Biochemist: The target is a putative pre-16S rRNA nuclease from Gammaproteobacteria: MPDAPTTSGTCLAFDYGSKRIGVAVGETQLQRARPLEVVQNINGTPDWNAINELLQEWQPTDLIVGWPLTEEGLEQAITPHVGGFIKNLKKRYSIPVHKTDERFSSNAAQDVIREQRQSGQRKRKSDHEDIDMVAAALILESWFSLRE

The starting minibinder is: NELELRLDRRFLEDAGEAAETVNDPELREEVRRAIEEYDRAADEDPERRNEYFKKILRLALEVLEERRRQ

All structures and binding effects here are computed rather than measured, and may be mistaken.

The first step changes the binder's alanine 60 to glycine and arginine 68 to glutamate. True or false: this variant binds less tightly than the start.

Structural biologist: True, it is predicted to bind less tightly. Both positions lie in helix 3, but neither design docks convincingly, so contacts offer no explanation. The start remains the reference, our best design so far.

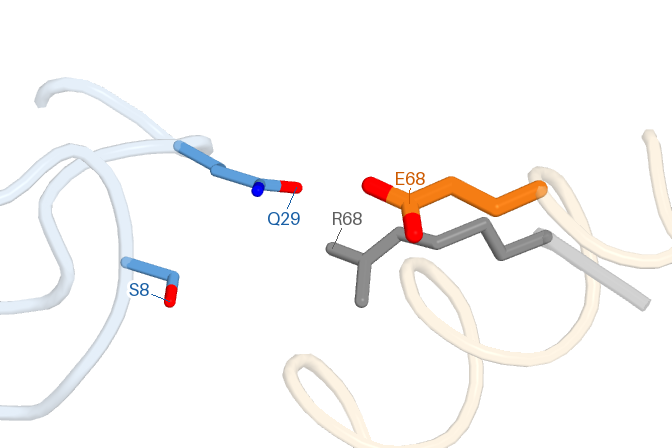
Arginine 68 to glutamate with target Ser8 and Gln29; old side chains are gray, new ones orange and target residues blue. Only one of the repeated predictions is pictured each time, with dashes for its possible hydrogen bonds; only those that persist from model to model count as bonds in the text.

Biochemist: Claim: the leucine 57 to phenylalanine variant and the reference bind about equally. True or false?

Structural biologist: False; predicted binding is far better. The binder now finds a defined pose, with Phe57 of helix 3 lying against the target's Trp58 and its strand residues Thr10, Val25, Gly26 and Glu27. A broad, flat ring probably covers this patch better than leucine can. This becomes the reference.

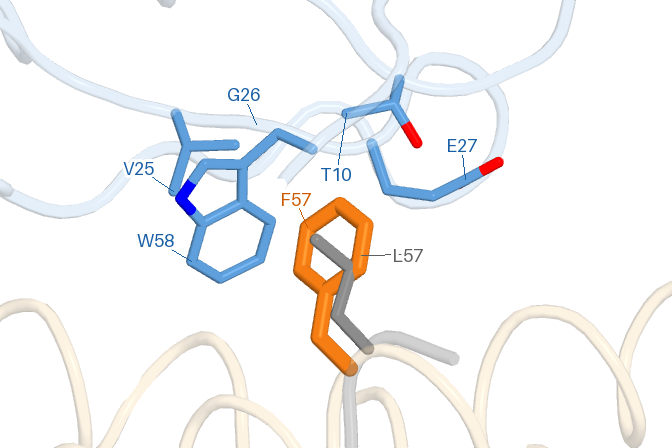
Leucine 57 to phenylalanine, with target Thr10, Val25, Gly26, Glu27 and Trp58.

Biochemist: Does aspartate 14 to phenylalanine, with leucine 61 to asparagine, compromise binding?

Structural biologist: Yes, severely in the prediction, and no reliable pose remains. In the reference, Asp14 of helix 1 forms a salt bridge with target Arg32, while Leu61 rests against target Glu27. Losing either the charge or the nonpolar contact could be responsible. We keep neither mutation.

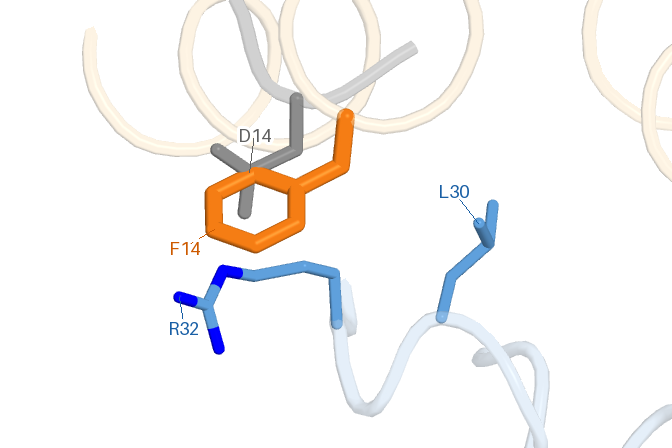
Aspartate 14 to phenylalanine, with target Leu30 and Arg32.

Biochemist: Tell me if aspartate 8 to glutamate compromises binding.

Structural biologist: No, predicted binding is about the same. Either acid in helix 1 forms a salt bridge with target Arg34, so the extra length seems tolerated. Binder Phe53 and Lys54 pick up contacts with target Trp58 and Glu57, without clear benefit. Asp8 stays.

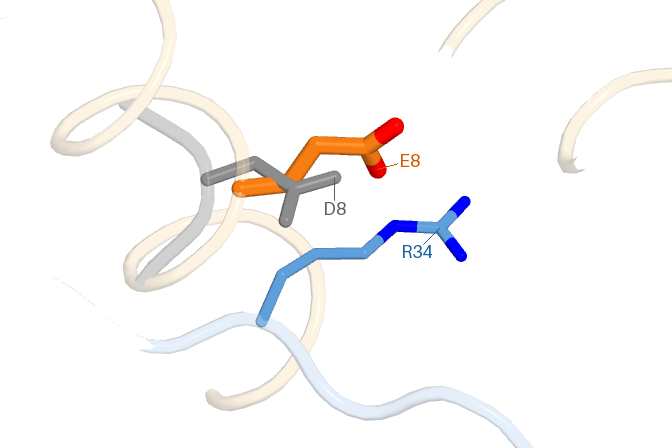
Aspartate 8 to glutamate, with target Arg34.

Biochemist: Your verdict on asparagine 1 to phenylalanine plus leucine 3 to lysine: a help, a hindrance, or neither?

Structural biologist: A predicted hindrance, so the reference stands. Either terminal residue only grazes target Asp130. Leu3, in helix 1, touches target Val112, Gln116 and Val134, whereas lysine keeps only Val134. A charge may suit those valines poorly, though the mutations aren't separated.

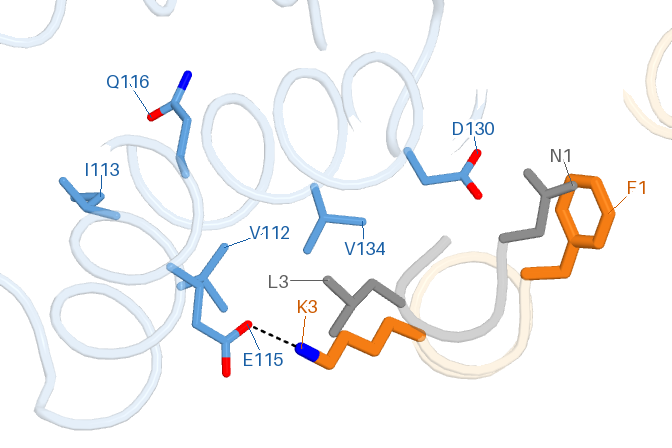
Leucine 3 to lysine and asparagine 1 to phenylalanine, with target Val112, Gln116, Asp130 and Val134.

Biochemist: If we change alanine 15 to leucine, do we lose affinity?

Structural biologist: Yes, predicted affinity falls steeply. Both side chains merely brush target Leu30 from helix 1, and binder Asn50 even gains a hydrogen bond to the backbone of target Leu36. The contacts don't account for the loss. We retain alanine.

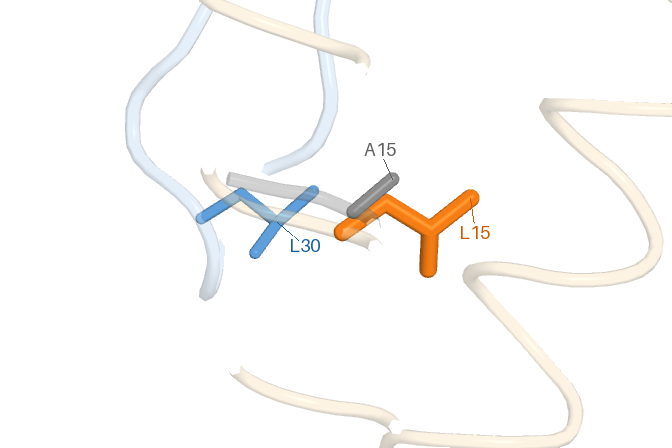
Alanine 15 to leucine, with target Leu30.

Biochemist: True or false: asparagine 1 to isoleucine with arginine 6 to lysine gives weaker binding than the reference.

Structural biologist: True, the model has it weaker. Position 1 still only skims target Asp130, and position 6, in helix 1, has no lasting contact either way. Binder Leu3 loses touch with target Gln116, perhaps reflecting a shift near the terminus. Both mutations are dropped.

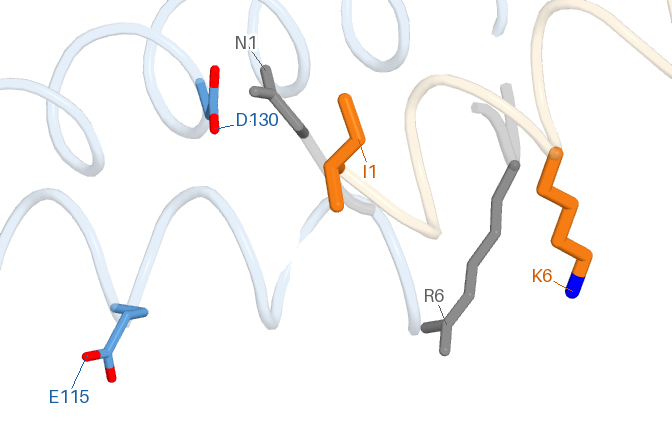
Asparagine 1 to isoleucine and arginine 6 to lysine, with target Glu115 and Asp130.

Biochemist: Claim: phenylalanine 53 to tyrosine with leucine 61 to arginine leaves binding about equal. True or false?

Structural biologist: False; computed binding is far worse, and the pose becomes uncertain. The reference sets Phe53 against target Arg34 and Leu61 against target Glu27. An added hydroxyl or a long, charged side chain might disrupt this face of helix 3. We take neither.

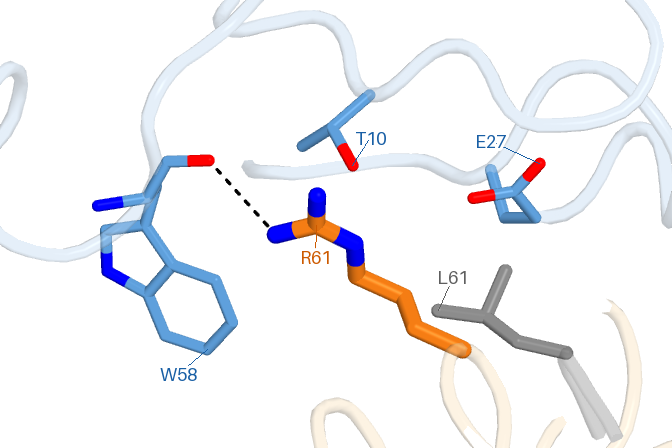
Leucine 61 to arginine, with target Thr10, Glu27 and Trp58.

Biochemist: Does alanine 42 to glycine, together with phenylalanine 57 to leucine, compromise binding?

Structural biologist: Yes, the predicted loss is large, with no convincing pose. Ala42, in helix 2, has no persistent target contact, though glycine could loosen that helix. The likelier cause is removing the ring beside target Trp58, since the start also docks poorly with Leu57. The reference is unchanged.

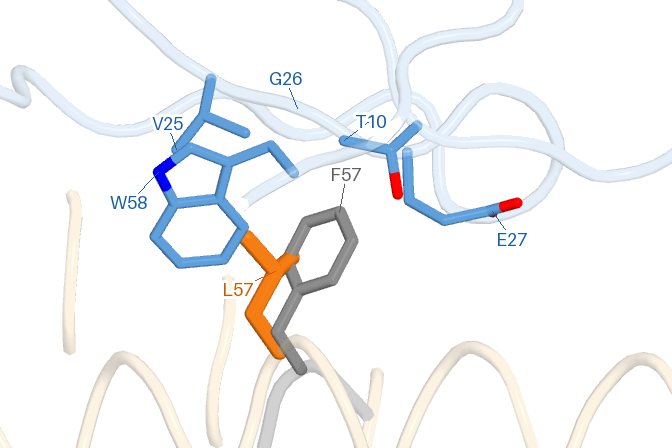
Phenylalanine 57 to leucine, with target Thr10, Val25, Gly26, Glu27 and Trp58.

Biochemist: Tell me if glutamate 4 to glutamine with leucine 61 to arginine compromises binding.

Structural biologist: Yes, predicted binding is compromised. Gln4, in helix 1, touches target Pro35 just as glutamate does. Arg61 trades leucine's close contact with target Glu27 for glancing ones with target Thr10, Glu27 and Trp58, and forms no salt bridge. That makes arginine the stronger suspect. The pair is discarded.

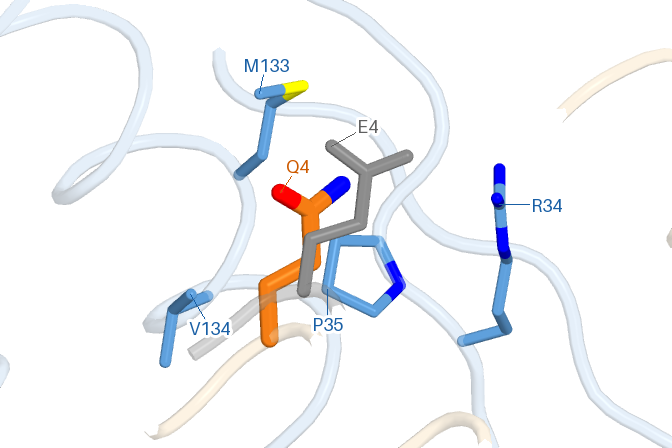
Glutamate 4 to glutamine, with target Arg34, Pro35, Met133 and Val134.

Biochemist: What about phenylalanine 57 to asparagine: a help, a hindrance, or neither?

Structural biologist: A major hindrance, as modelled. Asparagine hydrogen-bonds to target Thr10 but gives up the ring's packing across the strands and target Trp58. Binder Phe53 now reaches that tryptophan, yet a small polar residue at 57 apparently leaves too much uncovered. Phe57 stays.

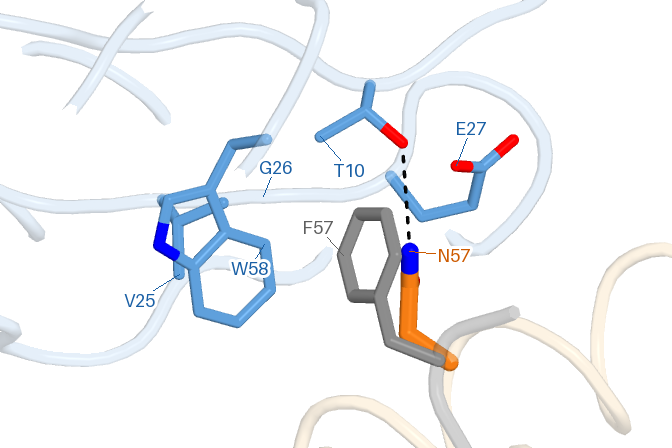
Phenylalanine 57 to asparagine, with target Thr10, Val25, Gly26, Glu27 and Trp58.

Biochemist: If we change leucine 3 to methionine and asparagine 50 to aspartate, do we lose affinity?

Structural biologist: No, we are predicted to gain it. At position 50 in helix 3, a hydrogen bond to target Arg34 becomes a salt bridge. Met3 keeps only target Val134 of leucine's partners, while binder Arg68 gains contact with target Thr7. The charge pairing is a plausible cause, but it isn't isolated. Both mutations enter the reference.

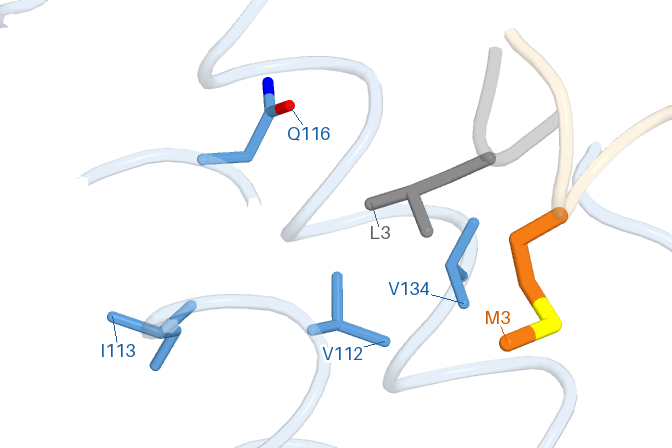
Leucine 3 to methionine, with target Val112, Ile113, Gln116 and Val134.

Biochemist: True or false: glutamate 4 to glutamine with leucine 7 to phenylalanine binds less tightly than the reference.

Structural biologist: False; it is expected to bind more tightly. In helix 1, Leu7 contacts only target Pro35, whereas Phe7 also reaches Ala137, Leu138 and Glu141 on a target helix. Gln4 removes a negative charge near target Asp130, leans on target Arg34 and hydrogen-bonds to the backbone of target Pro35. Binder Asn1 and Phe53 also gain contacts with target Met133 and Trp58. Fuller packing and less repulsion may both contribute, and we carry both mutations forward.

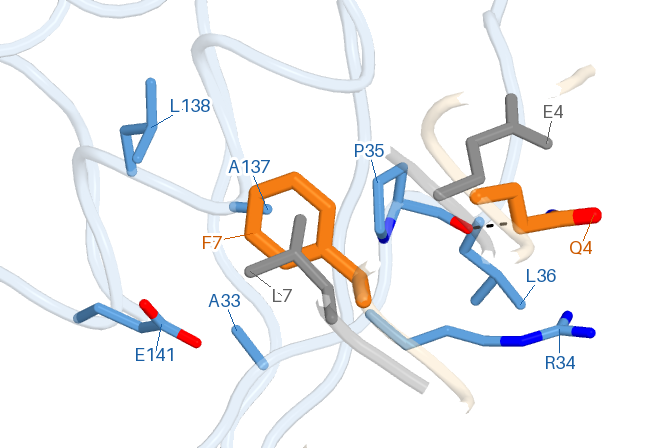
Leucine 7 to phenylalanine and glutamate 4 to glutamine, with target Arg34, Pro35, Ala137, Leu138 and Glu141.

Biochemist: Claim: the phenylalanine 11 to leucine variant and the reference bind about equally. True or false?

Structural biologist: False; the variant is predicted to bind worse. From helix 1, Phe11 spans target Glu27, Leu30 and Arg32, but leucine reaches only Arg32. Other contacts rearrange, with binder Asp14 no longer nestling against that arginine and binder Ala60 meeting target Leu30. The ring's breadth seems to matter, so it stays.

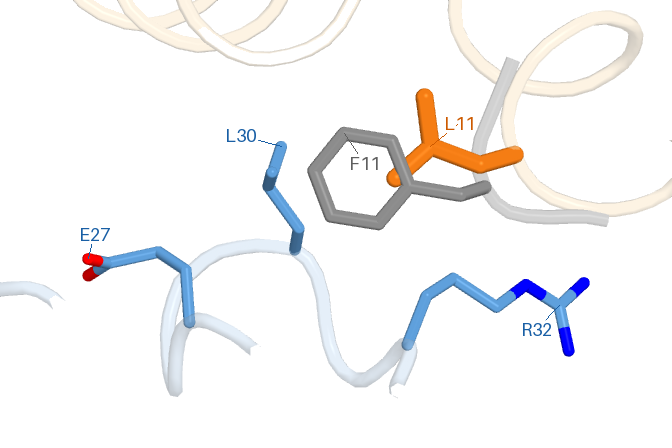
Phenylalanine 11 to leucine, with target Glu27, Leu30 and Arg32.

Biochemist: Does aspartate 8 to glutamate with alanine 15 to isoleucine compromise binding?

Structural biologist: Yes, heavily, by prediction. Glu8 preserves the salt bridge to target Arg34. Ile15 presses closer to target Leu30, but binder Asn1, Phe53 and Leu61 lose their contacts with target Met133, Trp58 and Glu27, respectively. Given the earlier results for Glu8 and Leu15 alone, I suspect bulk at position 15. Neither is kept.

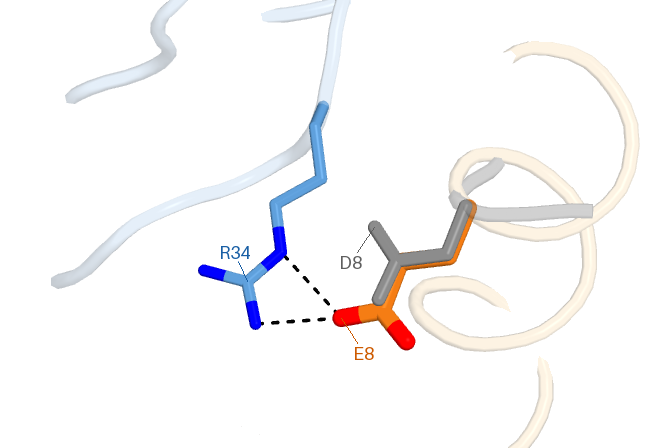
Aspartate 8 to glutamate, with target Arg34.

Biochemist: Tell me if phenylalanine 57 to leucine, on its own, compromises binding.

Structural biologist: Yes, predicted binding weakens. This time the binder keeps a pose, perhaps supported by the mutations adopted since. Leu57 touches target Thr10 and Trp58 but loses Val25, Gly26 and Glu27, and a new contact between binder Leu61 and target Gly9 doesn't compensate. We keep phenylalanine.

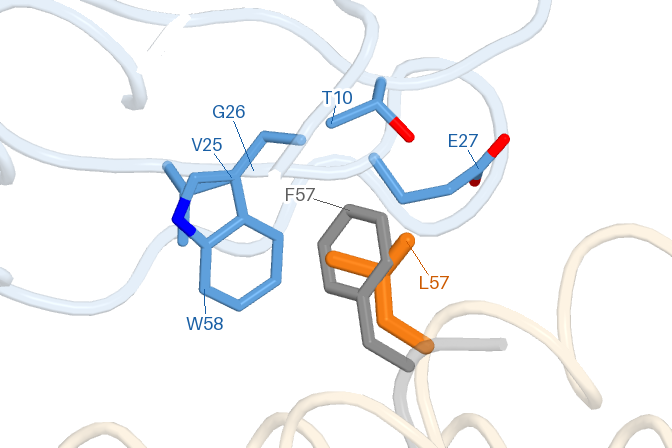
Phenylalanine 57 to leucine, with target Thr10, Val25, Gly26, Glu27 and Trp58.

Biochemist: Which design comes out best overall?

Structural biologist: The one carrying Met3, Gln4, Phe7, Asp50 and Phe57, which has a confidently modelled interface and far better predicted binding than the start: NEMQLRFDRRFLEDAGEAAETVNDPELREEVRRAIEEYDRAADEDPERRDEYFKKIFRLALEVLEERRRQ

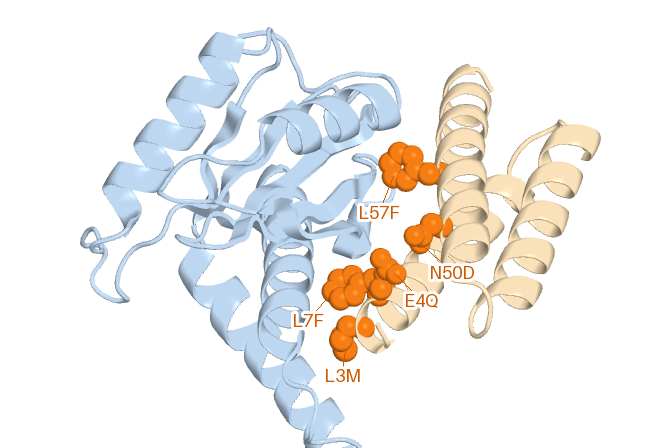
The final complex, with the target pale blue, the binder pale orange and side chains that differ from the start as orange spheres.

Biochemist: So what does this target want from a binder?

Structural biologist: The predictions favor aromatic rings presented by helices 1 and 3. The clearest case is Phe57, over the target's strands and Trp58, followed by Phe11, across target Glu27, Leu30 and Arg32. Phe7 bridges target Pro35 and Leu138, though its benefit appears only alongside neutral Gln4. Phe53 adds packing against target Arg34 and Trp58, as does Leu61 against target Glu27 and Met3 against target Val112 and Val134.

Around these, the favored design pairs opposite charges: binder Asp8 and Asp50 with target Arg34, Asp14 with target Arg32, Arg10 with target Glu141, and Lys54 with target Glu57. Glutamate also serves at position 8.

The predictions argue against smaller side chains at binder positions 57 and 11, and against enlarging Ala15. With less certainty, since these come from paired mutations, they also disfavor polar or charged residues at 61, lysine at 3 and large nonpolar residues at 1.